Interviewer: The target is an Activator of Hsp90 ATPase homologue 1/2-like C-terminal domain-containing protein from Flavobacteriales.

Target sequence: MVRIIFFALLLIGCGTTETEYSVQSEASDNKLETAVRENDDRFVNESQSIAASPIEVWEVVTSAAHAKELGAEFDKGSFIESDWKLGSPVHFKYEPNKTVSTGTITQLRESEFIQVDYDFQGVAYTEQWSIQPSETGSRIAIYAGPYTAQLEAQKVVWNNYLLKVKEIAER

Starting nanobody, numbered sequentially along the chain: QVQLQESGGGLVQAGGSLRLSCAASGNTYLMGMMGWYRQAPGKEREFVAAITRSGSPYYADSVKGRFTISRDNAKNTVYLQMNSLKPEDTAVYYCASHMGFYWGQGTQVTVSS

Modelled complex:
Amino acid sequence: MVRIIFFALLLIGCGTTETEYSVQSEASDNKLETAVRENDDRFVNESQSIAASPIEVWEVVTSAAHAKELGAEFDKGSFIESDWKLGSPVHFKYEPNKTVSTGTITQLRESEFIQVDYDFQGVAYTEQWSIQPSETGSRIAIYAGPYTAQLEAQKVVWNNYLLKVKEIAER
Amino acid sequence: QVQLQESGGGLVQAGGSLRLSCAASGNTYLMGMMGWYRQAPGKEREFVAAITRSGSPYYADSVKGRFTISRDNAKNTVYLQMNSLKPEDTAVYYCASHMGFYWGQGTQVTVSS
């Protein structure tokens, strides 16, 4: 059972004092952890088991070839465009080529983890993809938020996205 | 900044109908998914309905079949048609924009028996 606990890193330069918060990360046996990233009910925290390797799942979520099929699960005609490199932009777009929002990839570990951060007029929003091997293939999880509204609808669209990732990866 | 203004609330008898409007102004690129929430006295605010930019709707189970959400992107306006109203629909109804970063002031809906 593996438990992952994240704390915000706060960097304060006033008076040349730096503050670093500890990061607690734990692993455990089996059963996965529940790690519940936390009981923050403003976040989507959904997952899906996929009968494909982490590399195959990674290819599905990061390939331009699948972007429009995956994007349709969020909204008709929507898609994500990115070169999927650390520091690169991630554009959420509508056909034919309208960008609605742009985030930045701030963490990337091939076949394991993607974090995309957004700043909406000073309000931080984050999307994380986690991919872990499992006995039957992989488990992909999405952690996205915070949402102070529309959480229920966002859970639906993210679950539809995860089911589409599964469908494509298992072909 | 986005400003949201609800209108259309009021007093109605059970079985009646009301149509709420939420007009948005300001920086409209934040008009992605829009939604309606409600809060009755003594209760937590709860989800009612949401609609994507392309018009795909989502509903709480308690309002499915009775309420219809729609939007007019040219007018930056979202609507909630509420039919077959029940006393338990009595609440302040709030419009919320993109991920809840902006909220309207609310409009009172009162359903009398």
């Amino acid at each position: 059972m593996v438990r992952i606990i994240f704390f915000a890193l706060l960097l304060i330069g006033c008076g040349t004092t730096e503050t670093e918060y500890s990061v607690q990360s734990e692993a455990s046996d089996n059963k996965l952890e529940t790690a519940v990233r936390e009981n923050d009910d403003r976040f989507v925290n959904e997952s899906q088991s996929i009968a494909a390797s982490p590399i195959e799942v990674w290819e599905v979520v990061t390939s331009a070839a699948h972007a429009k099929e995956l994007g349709a699960e969020f909204d008709k005609g929507s898609f994500i465009e990115s070169d999927w490199k650390l520091g690169s932009p991630v554009h959420f777009k509508y056909e034919p080529n309208k960008t609605v929002s742009t985030g930045t990839i701030t963490q990337l570990r091939e076949s394991e983890f993607i974090q995309v951060d957004y700043d909406f007029q000073g309000v931080a929003y984050t999307e994380q993809w986690s991919i872990q091997p499992s006995e039957t293939g992989s488990r992909i999880a999405i952690y996205a938020g915070p949402y102070t509204a529309q959480l229920e609808a966002q859970k639906v669209v993210w679950n539809n996205y995860l089911l589409k990732v599964k469908e494509i990866a298992e072909r | 900044q986005v400003q949201l203004q609800e209108s259309g609330g009021g007093l109605v008898q059970a079985g009646g109908s009301l149509r709420l409007s939420c007009a948005a102004s300001g920086n409209t690129y934040l008009m992605g998914m829009m939604g309606w929430y409600r809060q009755a006295p003594g209760k937590e605010r709860e989800f009612v309905a949401a609609i994507t930019r392309s018009g795909s709707p989502y509903y709480a189970d308690s309002v499915k079949g009775r309420f219809t959400i729609s939007r007019d992107n040219a007018k930056n306006t979202v609507y909630l048609q509420m039919n077959s109203l029940k006393p338990e629909d009595t609440a302040v109804y709030y419009c919320a924009s993109h991920m809840g970063f902006y909220w309207g002031q609310g409009t009172q809906v009162t359903v009398s028996s």

Designer: Every structure and change in binding here is computed, not measured.

Interviewer: What does G32P do in the nanobody's CDR1?

Designer: It is predicted to strengthen binding. Gly32 has no stable contact, whereas proline rests against target Phe92 and Val100. The pose shifts, and binder Tyr37 gains a hydrogen bond to target Glu152. Proline probably adds hydrophobic contact while stiffening the loop. This becomes the parent sequence.

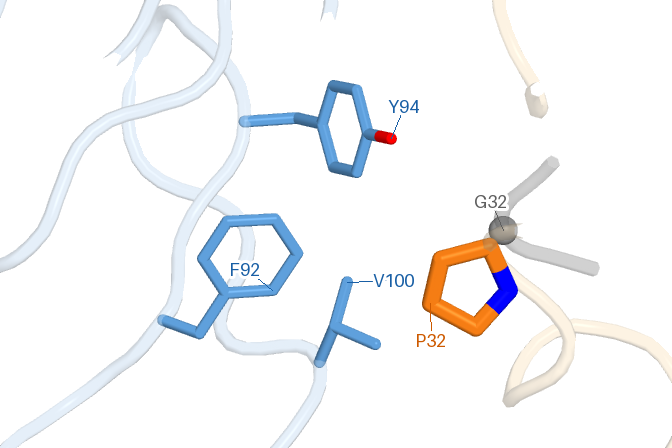
G32P, with the old residue in gray, the new in orange, and target Phe92, Tyr94 and Val100 in blue. Only one of the repeated predictions is pictured each time, with dashes for its possible hydrogen bonds; the text counts only contacts that most of the models share.

Interviewer: And Y29D+S54A+Y102H?

Designer: That is predicted to be neutral, so the parent sequence stays. In CDR2, Ala54 loses serine's side-chain hydrogen bond to target Asp75 but keeps the backbone one. In CDR3, His102 gives up tyrosine's bond to target Gln121, while binder position 29 remains peripheral. Neither lost bond seems essential.

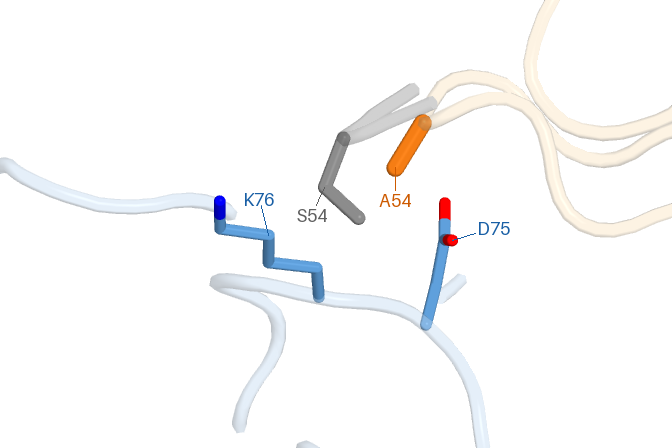
S54A beside target Asp75 and Lys76.

Interviewer: What about T52S in CDR2?

Designer: It is computed to be unfavorable. Serine keeps threonine's hydrogen bond to target Asp75 but no longer packs against it. The binder moves, and its Met33 leaves target Ala153 and Gln154. The missing methyl group may help seat the loop.

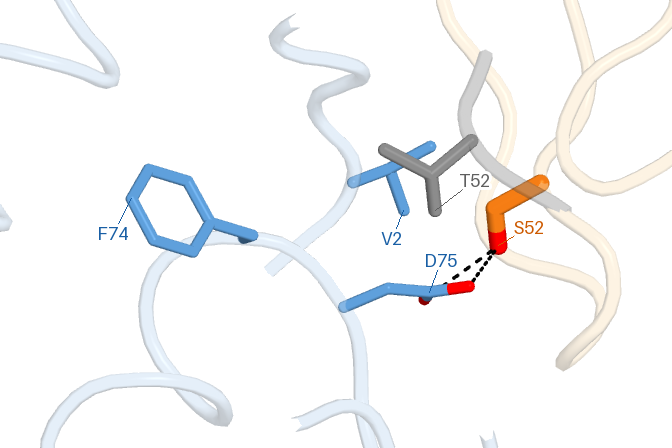
T52S with target Phe74 and Asp75.

Interviewer: How does S56V+M99Q fare?

Designer: It is predicted to be severely damaging, with no reliable pose. Binder Ser56 only grazes target Asp75, but Met99 in CDR3 lies against target Tyr125 and Tyr147, its backbone bonding to target Thr148 and Gln150. Polar glutamine may suit that aromatic patch poorly, though valine could share the blame.

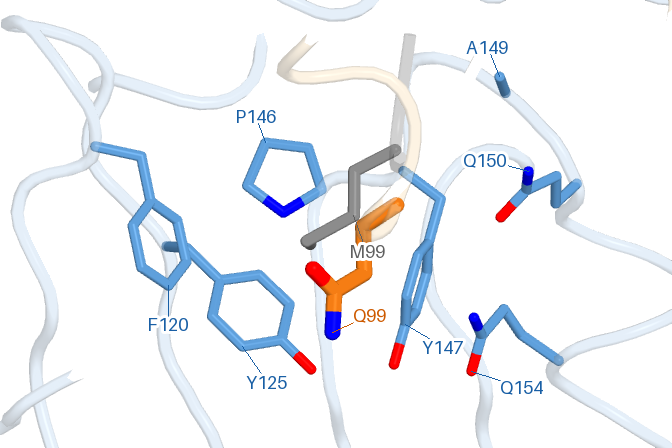
M99Q with target Phe120, Tyr125 and Tyr147.

Interviewer: And M99D alone?

Designer: That is predicted to weaken binding. The pose changes, and aspartate loses methionine's aromatic neighbors and backbone bonds, only brushing target Leu9, Leu11 and Thr148. A short, charged side chain is probably costly to bury there.

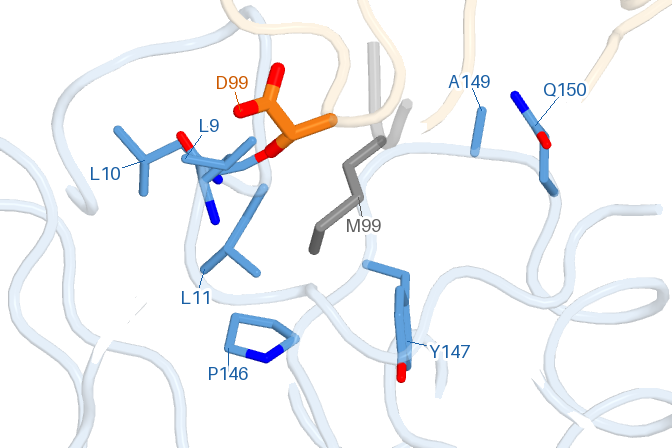
M99D with target Leu9, Leu11 and Tyr147.

Interviewer: What happens next door with H98L?

Designer: The variant is less likely to bind, by the model. Binder His98 lightly touches target Gln150 and Gln154, and leucine, in a shifted pose, just reaches Gln150. Such faint contacts do not explain the loss.

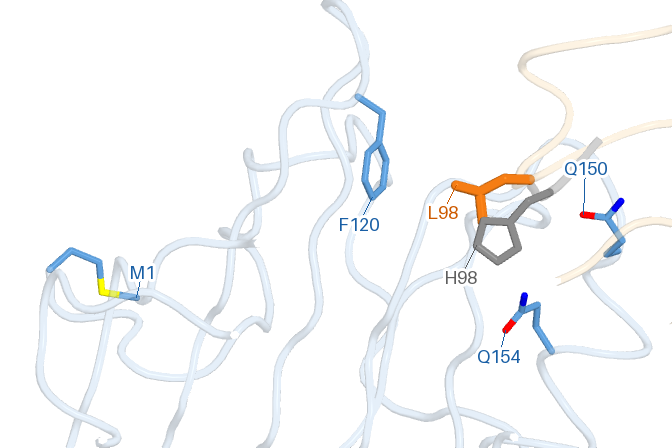
H98L near target Gln150 and Gln154.

Interviewer: What about M34T+G35Y, at the end of CDR1?

Designer: The pair is computed to be highly unfavorable, and the model cannot place the binder with confidence. Both original residues only skim target Gln150. Tyrosine may be too bulky for glycine's space, or losing methionine may disturb the nanobody's core.

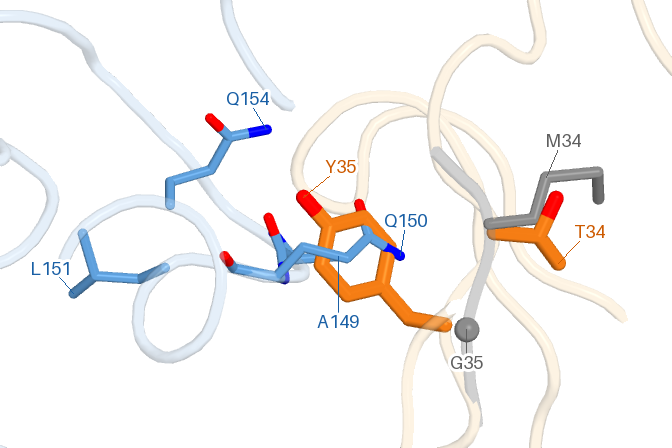
M34T+G35Y laid onto the earlier design's pose, near target Ala149, Gln150 and Gln154.

Interviewer: And T52I+Y58F in CDR2?

Designer: Together they are predicted to be deleterious. Isoleucine still packs against target Asp75 but cannot make threonine's hydrogen bond. Phenylalanine keeps tyrosine's contacts with target Ala153, Val156 and Val157. Binder Tyr37 and Ser97 also lose bonds to target Glu152 and Gln150, respectively. The missing hydroxyl at position 52 is a plausible cause, though not isolated.

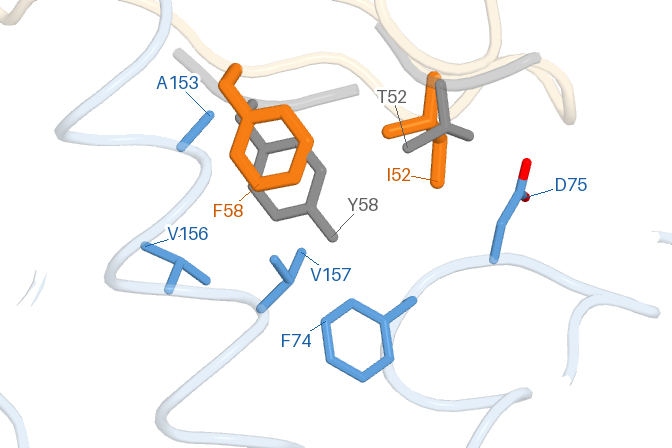
T52I+Y58F with target Asp75, Ala153, Val156 and Val157.

Interviewer: How about L30I+S54G?

Designer: This is predicted to be beneficial and becomes the parent sequence. The pose shifts, and binder Ile30 brushes target Phe7 as well as Val100, which leucine already grazes. Gly54 keeps the backbone bond to target Asp75, giving up serine's side-chain bond and its contact with target Lys76. Glycine may ease the CDR2 turn, but the contacts show no clear source for the gain.

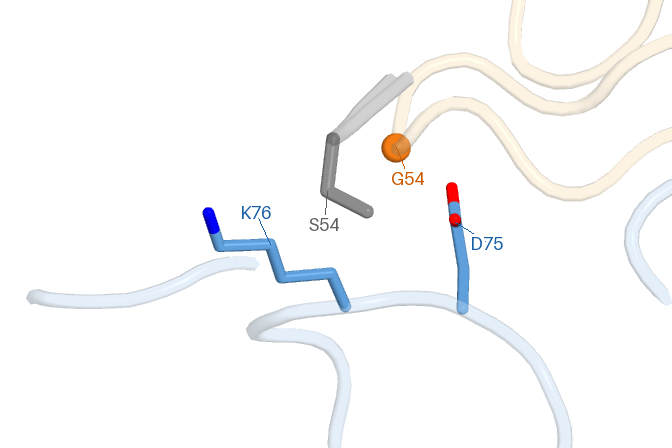
S54G beside target Asp75 and Lys76.

Interviewer: What does T52A do?

Designer: It is predicted to weaken binding. Alanine touches target Asp75 without a hydrogen bond, and the binder shifts. Alongside the serine result, this suggests that the site wants both threonine's hydroxyl and its methyl.

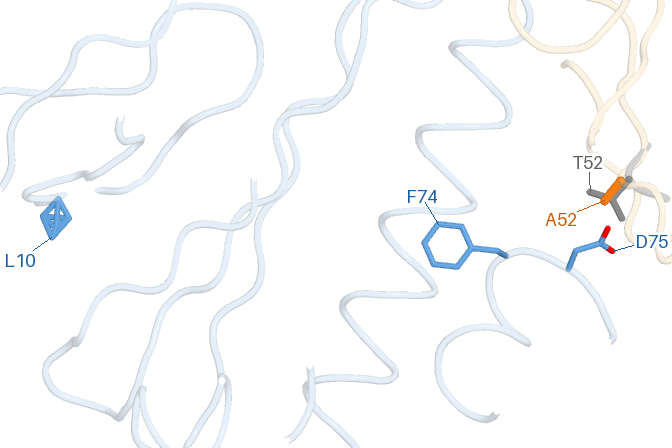
T52A with target Phe74 and Asp75.

Interviewer: And H98F+M99L in CDR3?

Designer: That combination is computed to be unfavorable. In the parent sequence's pose, binder His98 and Met99 now lie against target Phe6 and Ile5, near the N-terminus. The mutations move Phe98 onto target Phe120, and Leu99 onto target Phe120, Tyr125 and Tyr147, with an extra backbone bond to target Thr148. These look like good contacts, so they leave the result unexplained.

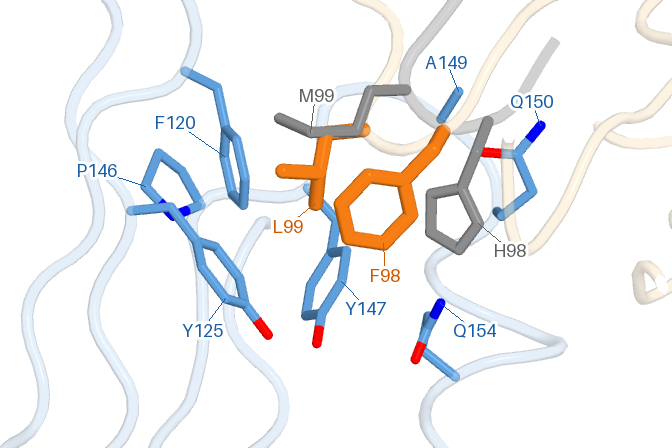
H98F+M99L with target Phe120, Tyr125 and Tyr147.

Interviewer: What comes of P32S+F101M?

Designer: It is predicted to be very damaging. Binder Pro32, here nestled against target Phe6, Phe7 and Leu10, becomes a serine that only grazes target Asp75 and Tyr94. In CDR3, Met101 trades phenylalanine's contacts with target Ile5 and Val123 for Gln121 as the pose changes. Losing proline's packing and rigidity is a likely contributor, given the earlier G32P result.

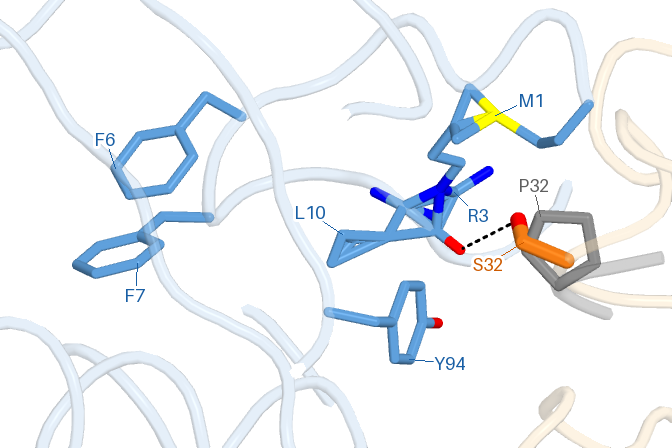
P32S with target Phe6, Phe7, Leu10 and Tyr94.

Interviewer: And T52A+H98F+F101Q?

Designer: The variant is far less likely to bind, by the model, and has no trustworthy pose. It removes binder Thr52's hydroxyl, which bonds to target Asp75, and replaces two CDR3 residues that rest on the target's N-terminal segment. T52A is already unfavorable alone, but the other mutations' shares are unknown.

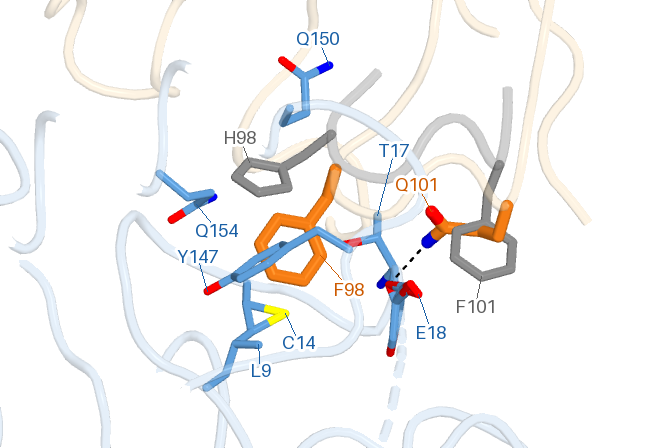
H98F+F101Q with target Tyr147, Gln150 and Gln154.

Interviewer: What about R53F+M99L+F101Q?

Designer: This is predicted to be advantageous and becomes the parent sequence. In CDR2, Phe53 keeps arginine's backbone bond to target Asp75 and its packing against target Tyr94. It also removes a positive charge that sits near target Lys98 in the starting design. Binder Leu99 leaves target Ile5 for Phe120, Tyr125 and Tyr147, its backbone pairing with target Thr148 and Ala149. Binder Gln101 keeps only target Val123.

In the new pose, binder Asn27 and Tyr29 reach target Gln121, and binder His98 meets target Phe120. M99L and F101Q each also appear in unfavorable trials, so the credit belongs to the combination.

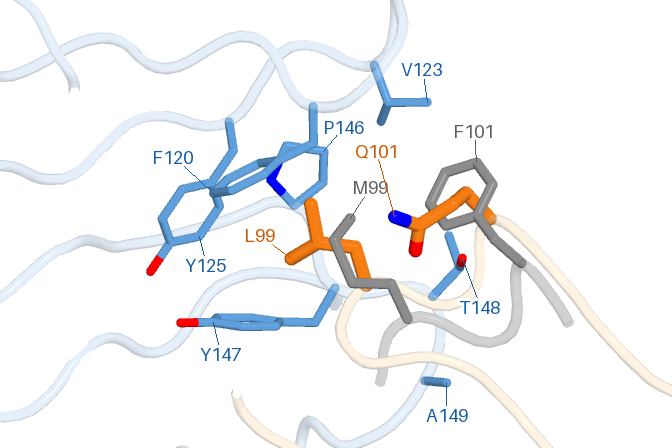
M99L+F101Q with target Phe120, Val123, Tyr125 and Tyr147.

Interviewer: How does Y29F+T52A+H98F compare?

Designer: It is predicted to be deleterious. Binder Phe29 keeps tyrosine's contacts with target Phe120 and Gln121, and binder Phe98 adds target Tyr125 and Tyr147. However, Ala52 again lacks the hydrogen bond to target Asp75, and binder Pro32 leaves target Phe92. The extra aromatic packing apparently does not make up for the losses.

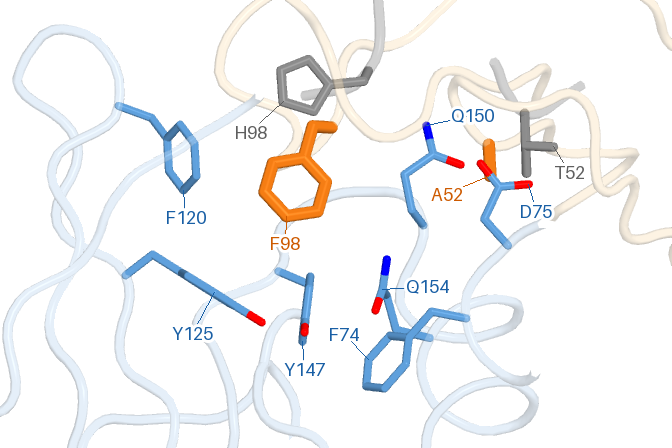
T52A+H98F with target Asp75, Phe120, Tyr125 and Tyr147.

Interviewer: And S56N in CDR2?

Designer: That is computed to be unfavorable. Serine skims target Asp75, and asparagine adds only faint contact with target Phe74 and Lys76. Farther away, binder Asn27 and Tyr29 lose target Gln121, and binder His98 loses target Phe120. The larger side chain may subtly unsettle the fit.

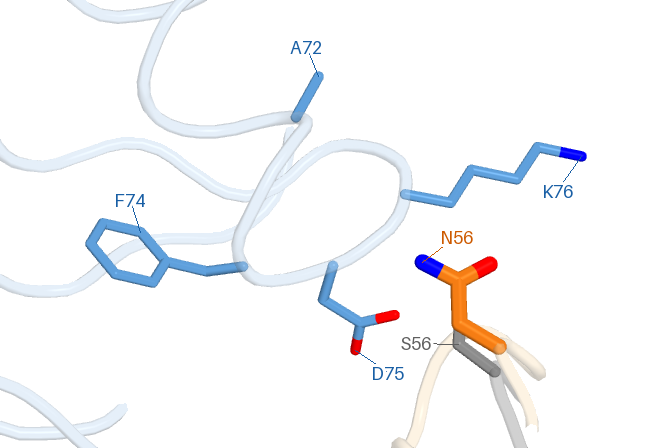
S56N near target Phe74, Asp75 and Lys76.

Interviewer: What does G35T+G55D+Y58T do?

Designer: It is predicted to weaken binding greatly. Binder Thr58 loses tyrosine's contacts with target Ala153, Val156 and Val157, and only grazes target Ile4 in an altered pose. Binder Thr35 still brushes target Gln150, while binder Asp55 loses glycine's light contact with target Asp75, perhaps through charge repulsion. Removing the ring from the target helix is a likely cost, though any of the mutations could contribute.

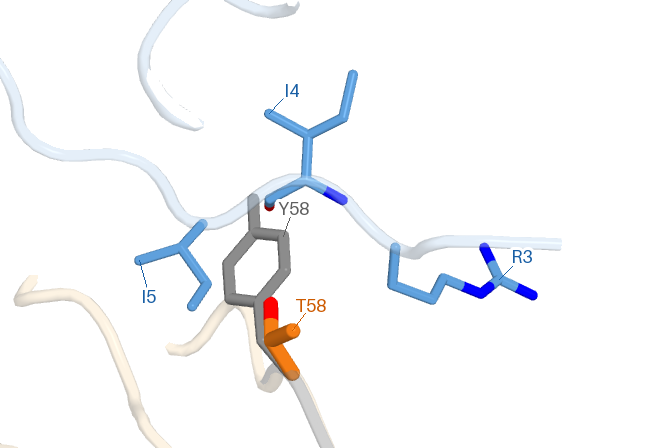
Y58T, with the old binder laid onto the new pose, near target Arg3, Ile4 and Ile5.

Interviewer: Which design comes out best overall?

Designer: The one carrying L30I+G32P+R53F+S54G+M99L+F101Q. It is predicted to bind far more strongly than the starting nanobody, with a confidently modelled interface.

Final sequence: QVQLQESGGGLVQAGGSLRLSCAASGNTYIMPMMGWYRQAPGKEREFVAAITFGGSPYYADSVKGRFTISRDNAKNTVYLQMNSLKPEDTAVYYCASHLGQYWGQGTQVTVSS

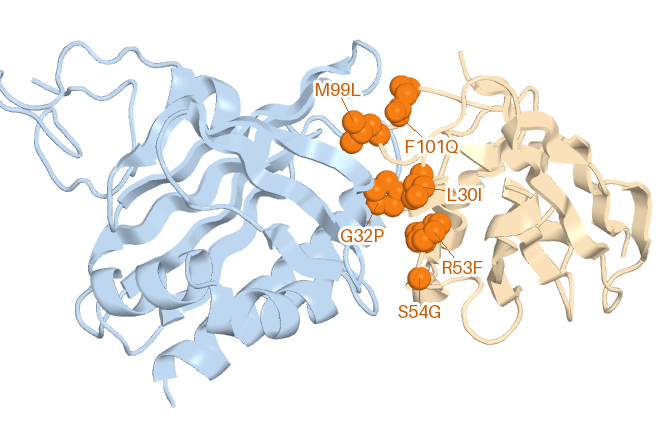
The whole final complex, with the target in pale blue, the binder in pale orange, and side chains that differ from the start as orange spheres.

Interviewer: So what does this target want from a binder?

Designer: Around target Asp75, the predictions favor threonine at binder position 52, for both hydrogen bonding and packing, with backbone bonds from positions 53 and 54. Small residues suit binder positions 54 and 56. They also favor proline at binder position 32, against target Phe92, and accommodate phenylalanine at 53, against target Tyr94.

The target's Phe120, Tyr125 and Tyr147 appear to want a hydrophobic side chain from binder position 99, such as leucine or methionine, with its backbone bonded to target Thr148. Binder Tyr58, Met33 and the framework's Tyr37 and Phe47 cover the target helix from Glu152 to Val157, and an aromatic ring at 58 seems worth keeping.

The predictions argue against replacing binder Thr52 or His98, and against a charged or polar residue at 99. More tentatively, since those mutations come in groups, they disfavor enlarging binder Gly35, putting an acid at 55 or shrinking Tyr58. Extra contacts alone are a poor guide, because a mutation can change how the whole nanobody sits.